The target was a YdhG-like domain-containing protein from Pseudoalteromonas.

Target sequence: MSLKTQANQITLVECLHNVETKREDEAKTLLALFTKVTNEQAVVWGKDIIGFGHYTYKHNSGSSEKWPLTGFSPRKTKLCIYIMPGFEDETIKTLLNQLGKHSLGKSCLYITNLAKVDLTILAQIITRSLNIMQQRYPQL

Starting antibody Fv, numbered sequentially along each chain: VH: QVQLVQSGAEVKKPGASVKVSCKAFGYTLTDFSIHWVRQAPGQGLEWVGWINFDTGETNYAQKFQGRVTMTRDTSISTAYMELSRLRSDDTAVYYCARRGKGRKSNVIWGQGTMVTVSS VL: DIQMTQSPSSVSASVGDRVTIACRASESIDDELNWYQQRPGKAPQLLIYAAGNLVSGVPSRFSGSGSGTDFTLTINSLQPEDFATYYCQQNDNGTVTFGGGTKLEIK

Every structure and effect described here came from a computational prediction, and none was measured.

The first trial introduced heavy-chain S33R, and the prediction was that an antibody so changed would bind less strongly. The mutation replaced a small hydroxyl side chain in CDR-H1 with a long, positively charged one. Neither version could be placed reliably on the target, so no contacts explained the difference. The starting design remained the parent.

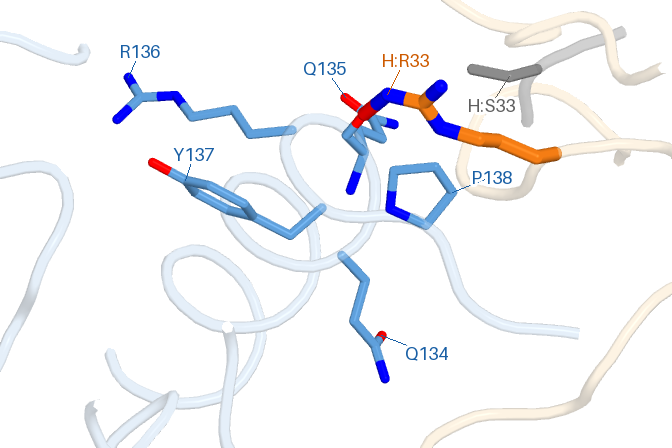
Heavy-chain S33R, with the old side chain in gray, the new one in orange and target residues Gln134 to Pro138 in blue. Throughout, dashed lines are the polar contacts of just the one model drawn; the description keeps to bonds found in a majority of the models.

According to the model, light-chain N91Y likely diminished binding. An aromatic ring took the place of a compact amide in CDR-L3, but the antibody's position was again too uncertain for a structural explanation. Light-chain Asn91 was retained.

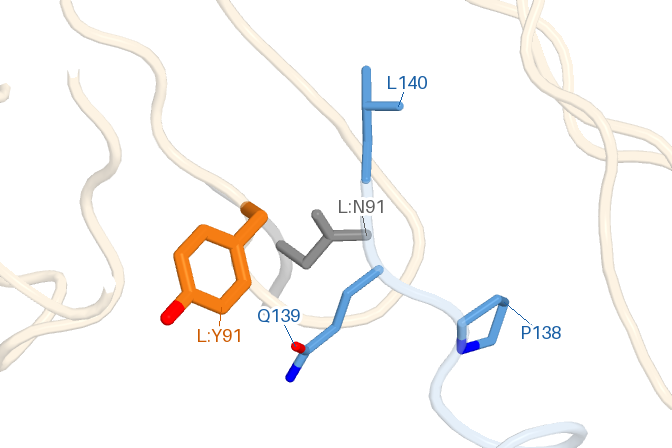
Light-chain N91Y beside target Pro138, Gln139 and Leu140.

The next trial concerned heavy-chain S33P, and predicted binding improved. Where the serine version had no well-defined docking arrangement, the proline rested against target Gln135 and Pro138, where a helix gives way to the C-terminal tail. Proline restricts the backbone and offers a compact nonpolar ring, and either property may have helped seat CDR-H1. This variant became the parent.

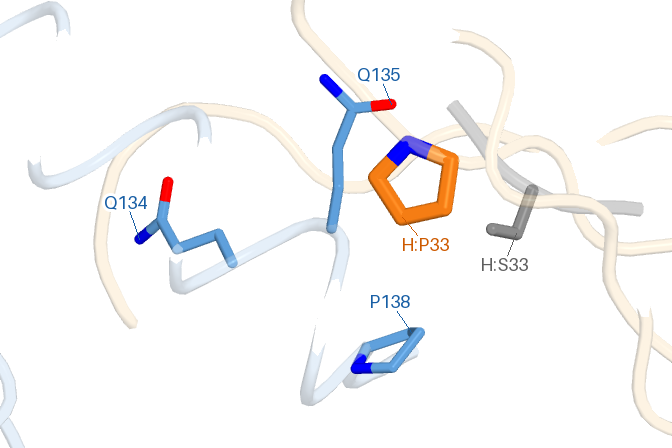
Heavy-chain S33P beside target Gln134, Gln135 and Pro138.

Set against this parent, the light-chain N93G variant was predicted to be a roughly equivalent binder. The asparagine had only grazed target Thr56 and Lys58, and glycine made no lasting contact. Elsewhere, light-chain Glu32 came to lie against target His54, while light-chain Asn91 gained a hydrogen bond to the backbone of target Pro138 and contact with Leu140. These additions brought no clear advantage, and the mutation was not kept.

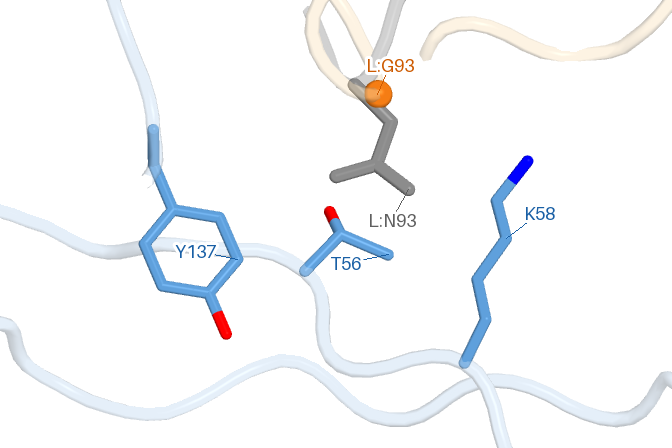
Light-chain N93G with target Thr56, Lys58 and Tyr137.

If given heavy-chain P33N, the antibody was expected to bind far less strongly. The proline had packed against target Gln135 and Pro138, whereas with asparagine the complex could no longer be modelled with confidence. Serine, arginine and asparagine had now all left the docking uncertain, suggesting that the ring's shape or rigidity mattered more here than hydrogen-bonding ability. Proline stayed.

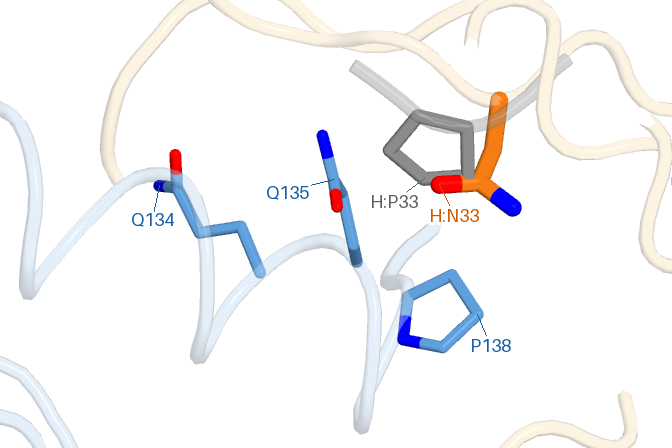
Heavy-chain P33N beside target Gln134, Gln135 and Pro138.

The model indicated that heavy-chain R103Y likely weakened binding. This CDR-H3 arginine had lain against target Glu40 and hydrogen-bonded to it through its own backbone. Tyrosine kept that bond but packed against target Leu69 and Gln139 instead. Polar contacts appeared elsewhere, including a salt bridge from light-chain Asp31 to target Lys66, while heavy-chain Arg99 lost its hydrogen bond to the backbone of target Leu140. Removing a positive charge near the target's Glu40 may have outweighed the gains, and the parent was unchanged.

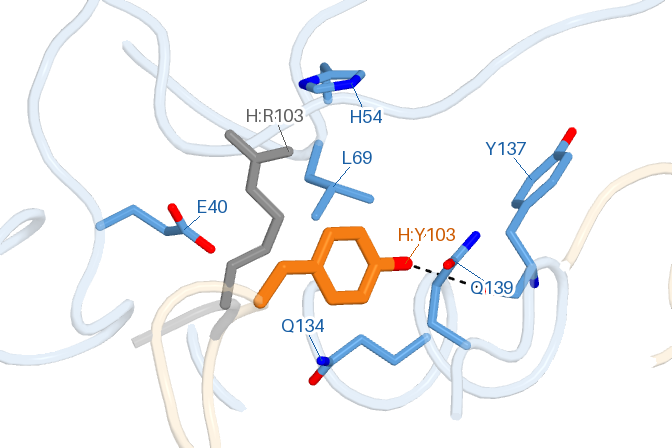
Heavy-chain R103Y among target Glu40, His54, Leu69, Gln134, Tyr137 and Gln139.

For light-chain D92L, the computed consequence was better binding. The CDR-L3 aspartate had made no persistent contact, whereas leucine settled against Thr56 and Lys58 on a target strand. Although both are polar, the threonine methyl group and the lysine methylene chain offer nonpolar surface, which plausibly suited leucine.

CDR-H3 also adjusted. Heavy-chain Arg99 and Arg103 both packed against target Gln139, and the latter hydrogen-bonded to it while giving up its packing against target Glu40. Hydrogen bonds were lost from heavy-chain Arg99 to the backbone of target Leu140 and from light-chain Glu32 to target His54. The leucine was carried forward alongside heavy-chain Pro33.

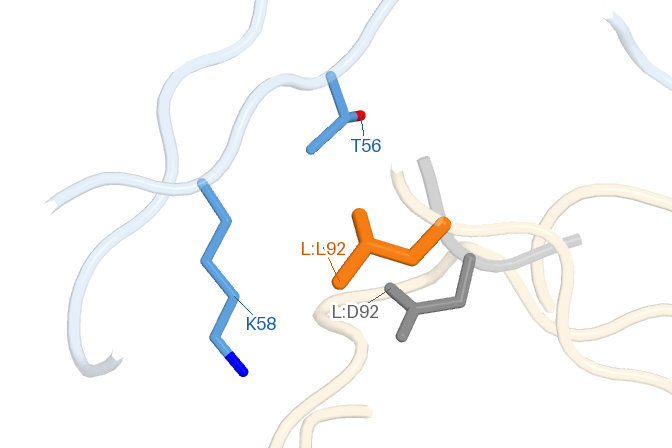
Light-chain D92L beside target Thr56 and Lys58.

Compared with the new parent, the heavy-chain G102R variant was a far weaker predicted binder. Glycine had only brushed target Thr38, Asn39 and Glu40. Arginine packed against Asn39, but neighboring heavy-chain Lys101 lost its hydrogen bonds to the target backbone at Lys36 and Val37, and heavy-chain Arg99 lost its packing against target Leu140. Glycine probably gave CDR-H3 the room or backbone freedom to position its neighbors, a role that its own faint contacts did not reveal. It was retained.

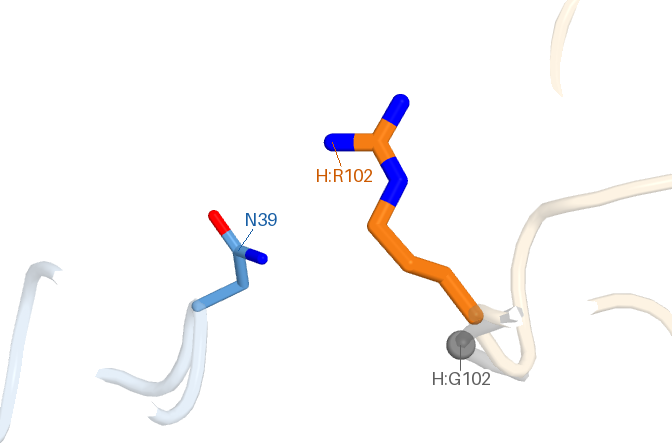
Heavy-chain G102R near target Asn39, with the parent laid onto the variant's pose.

With light-chain E27R, the antibody was predicted to hold the target less strongly. The CDR-L1 glutamate had formed a salt bridge with target Lys58, and arginine put a like charge beside that lysine. Light-chain Ser28 lost its backbone hydrogen bond to the same residue, and light-chain Leu92 no longer packed against it. Repulsion seemed to have disturbed the whole cluster, despite a new hydrogen bond from light-chain Asp31 to target His54. The glutamate stayed.

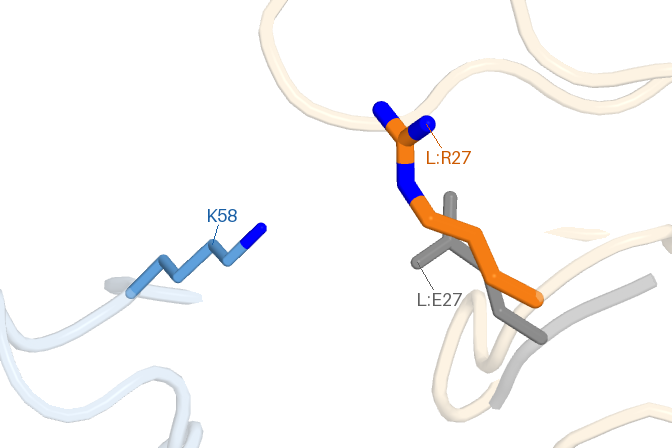
Light-chain E27R beside target Lys58.

By the model's account, heavy-chain T30V likely had little effect on binding. Threonine had made glancing contact with target Gln135, and the similarly sized valine made none consistently. Light-chain Asp30 gained packing against target Lys66, while heavy-chain Lys104 lost it against target Asn39. The threonine hydroxyl apparently contributed little in this parent, which was left as it was.

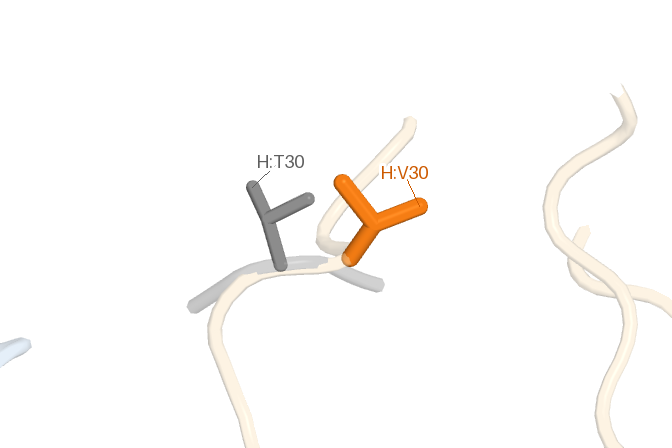
Heavy-chain T30V, with no target residue near enough to be drawn.

Heavy-chain R103Y was then examined in the parent carrying light-chain Leu92, and predicted binding worsened. Here arginine had bonded to target Glu40 through its backbone and engaged Gln139 by both packing and hydrogen bonding. Tyrosine lost those hydrogen bonds, lay against target Leu69, Gln134 and Gln139, and bonded to the backbone of Tyr137. Heavy-chain Asp31, Arg99 and Lys101 lost contacts with target Asn131, Leu140 and Lys36, respectively. The ring appeared to find partners at the expense of the surrounding interface, and it was not adopted.

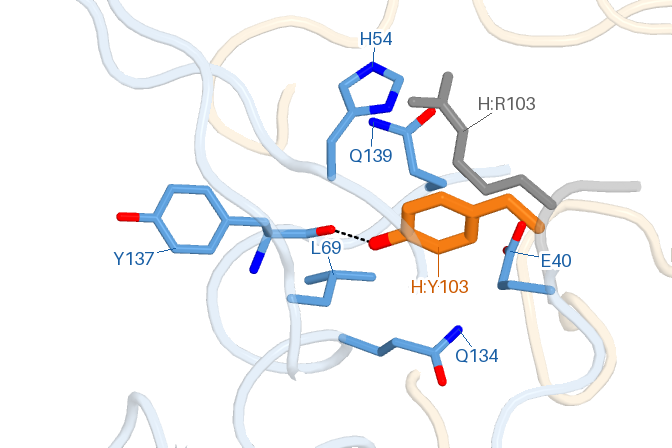
Heavy-chain R103Y with target Glu40, His54, Leu69, Gln134, Tyr137 and Gln139.

The heavy-chain R103L variant, set against the same parent, was modelled as a weaker binder. Leucine packed against target Glu40 but reproduced neither of arginine's hydrogen bonds. The salt bridge from heavy-chain Asp54 to target Arg128 also disappeared, as did packing of heavy-chain Asp31 and Asn52 against the same target helix. With both aromatic and aliphatic replacements falling short, this position seemed to favor arginine's charge and long polar reach, and arginine remained.

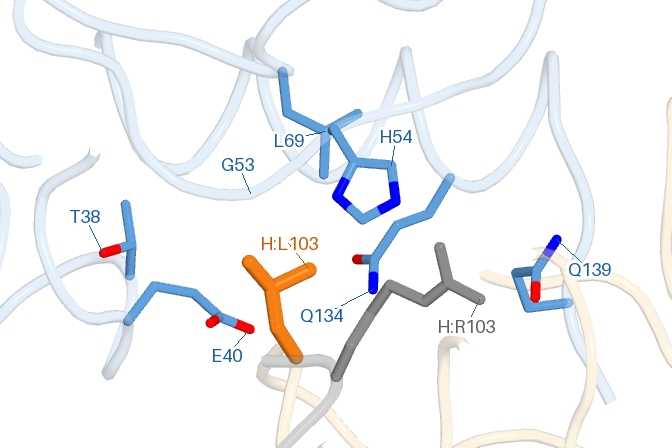
Heavy-chain R103L among target residues including Glu40, His54, Leu69 and Gln139.

If changed by light-chain L92K, the antibody was expected to bind less strongly. Leucine's packing against target Thr56 and Lys58 vanished, and lysine found no stable partner. Heavy-chain Arg103 also released target Gln139, although other heavy-chain residues gained hydrogen bonds to target Gln135 and Leu140. Since neither aspartate nor lysine had engaged the strand from this position, leucine's advantage probably came from nonpolar packing and not merely from removing a negative charge. Leucine was kept.

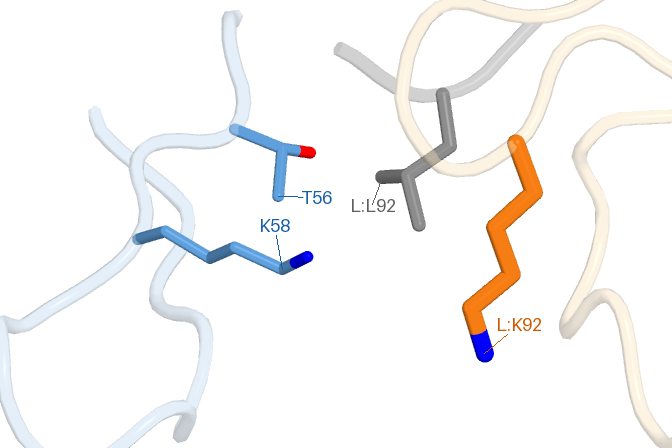
Light-chain L92K beside target Thr56 and Lys58.

From the model's assessment, heavy-chain F53T likely enhanced binding by a large margin. The CDR-H2 phenylalanine had made no sustained contact, whereas threonine hydrogen-bonded to target Gln135 through both its backbone and its side chain. Heavy-chain Pro33 and His35 gained packing against target Gln134 and Pro138, respectively, and heavy-chain Arg103 gained a hydrogen bond to target His54. Some contacts with target Thr38, Glu40 and Gln139 were lost. The smaller, polar residue probably let the loop fit the helix end more closely while satisfying the glutamine amide. The mutation was kept.

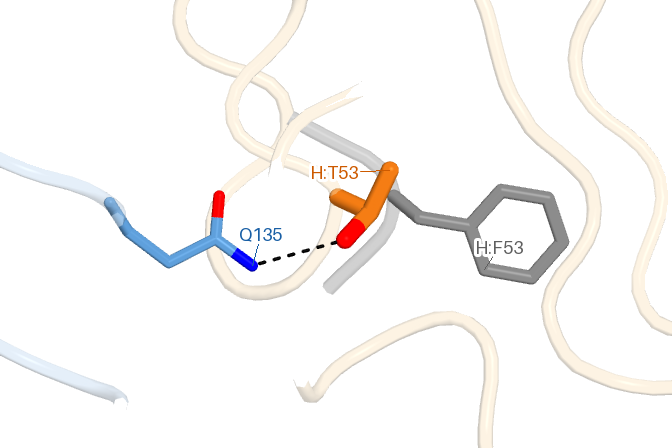
Heavy-chain F53T beside target Gln135.

The best design overall combined heavy-chain S33P/F53T with light-chain D92L. It had a confidently modelled interface and was predicted to bind far better than the start.

Final sequence: VH: QVQLVQSGAEVKKPGASVKVSCKAFGYTLTDFPIHWVRQAPGQGLEWVGWINTDTGETNYAQKFQGRVTMTRDTSISTAYMELSRLRSDDTAVYYCARRGKGRKSNVIWGQGTMVTVSS VL: DIQMTQSPSSVSASVGDRVTIACRASESIDDELNWYQQRPGKAPQLLIYAAGNLVSGVPSRFSGSGSGTDFTLTINSLQPEDFATYYCQQNLNGTVTFGGGTKLEIK

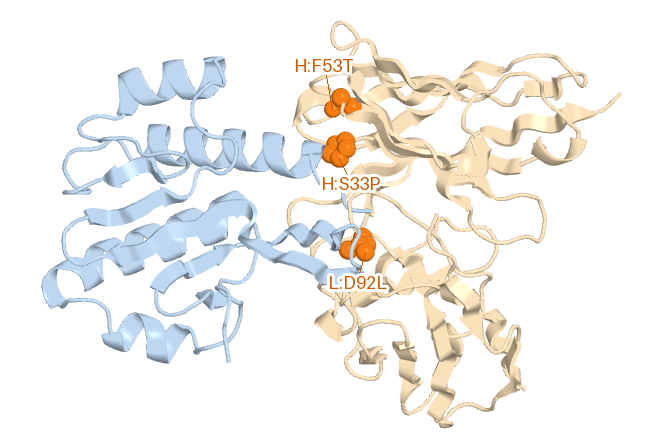
The whole final complex, with the target in pale blue, the antibody in pale orange and the side chains of heavy-chain S33P/F53T and light-chain D92L as orange spheres.

Taken together, the predictions favored compact residues around target Gln135 and Pro138: proline at heavy-chain 33 for packing and threonine at heavy-chain 53 for hydrogen bonding, with heavy-chain Asp54 pairing with target Arg128 nearby. The target's terminal Leu140 lay against heavy-chain His35, Arg99 and Val107 and light-chain Val96, while light-chain Asn34, Tyr36, Gln89 and Asn91 bonded to its backbone. Near target Asn39 and Glu40, the preference was for glycine at heavy-chain 102 and arginine at 103. Along the target strands, light-chain Glu27, Asp30 and Asp31 supplied negative charge for target Lys58 and Lys66, and nonpolar light-chain Leu92 covered target Thr56 and Lys58.

The predictions disfavored polar replacements for heavy-chain Pro33, bulky residues at heavy-chain 53 and 102, uncharged substitutes for heavy-chain Arg103, a positive charge at light-chain 27 and either charge at light-chain 92. Tyrosine at light-chain 91 was also disfavored, although it was tried only in a parent whose docking was uncertain.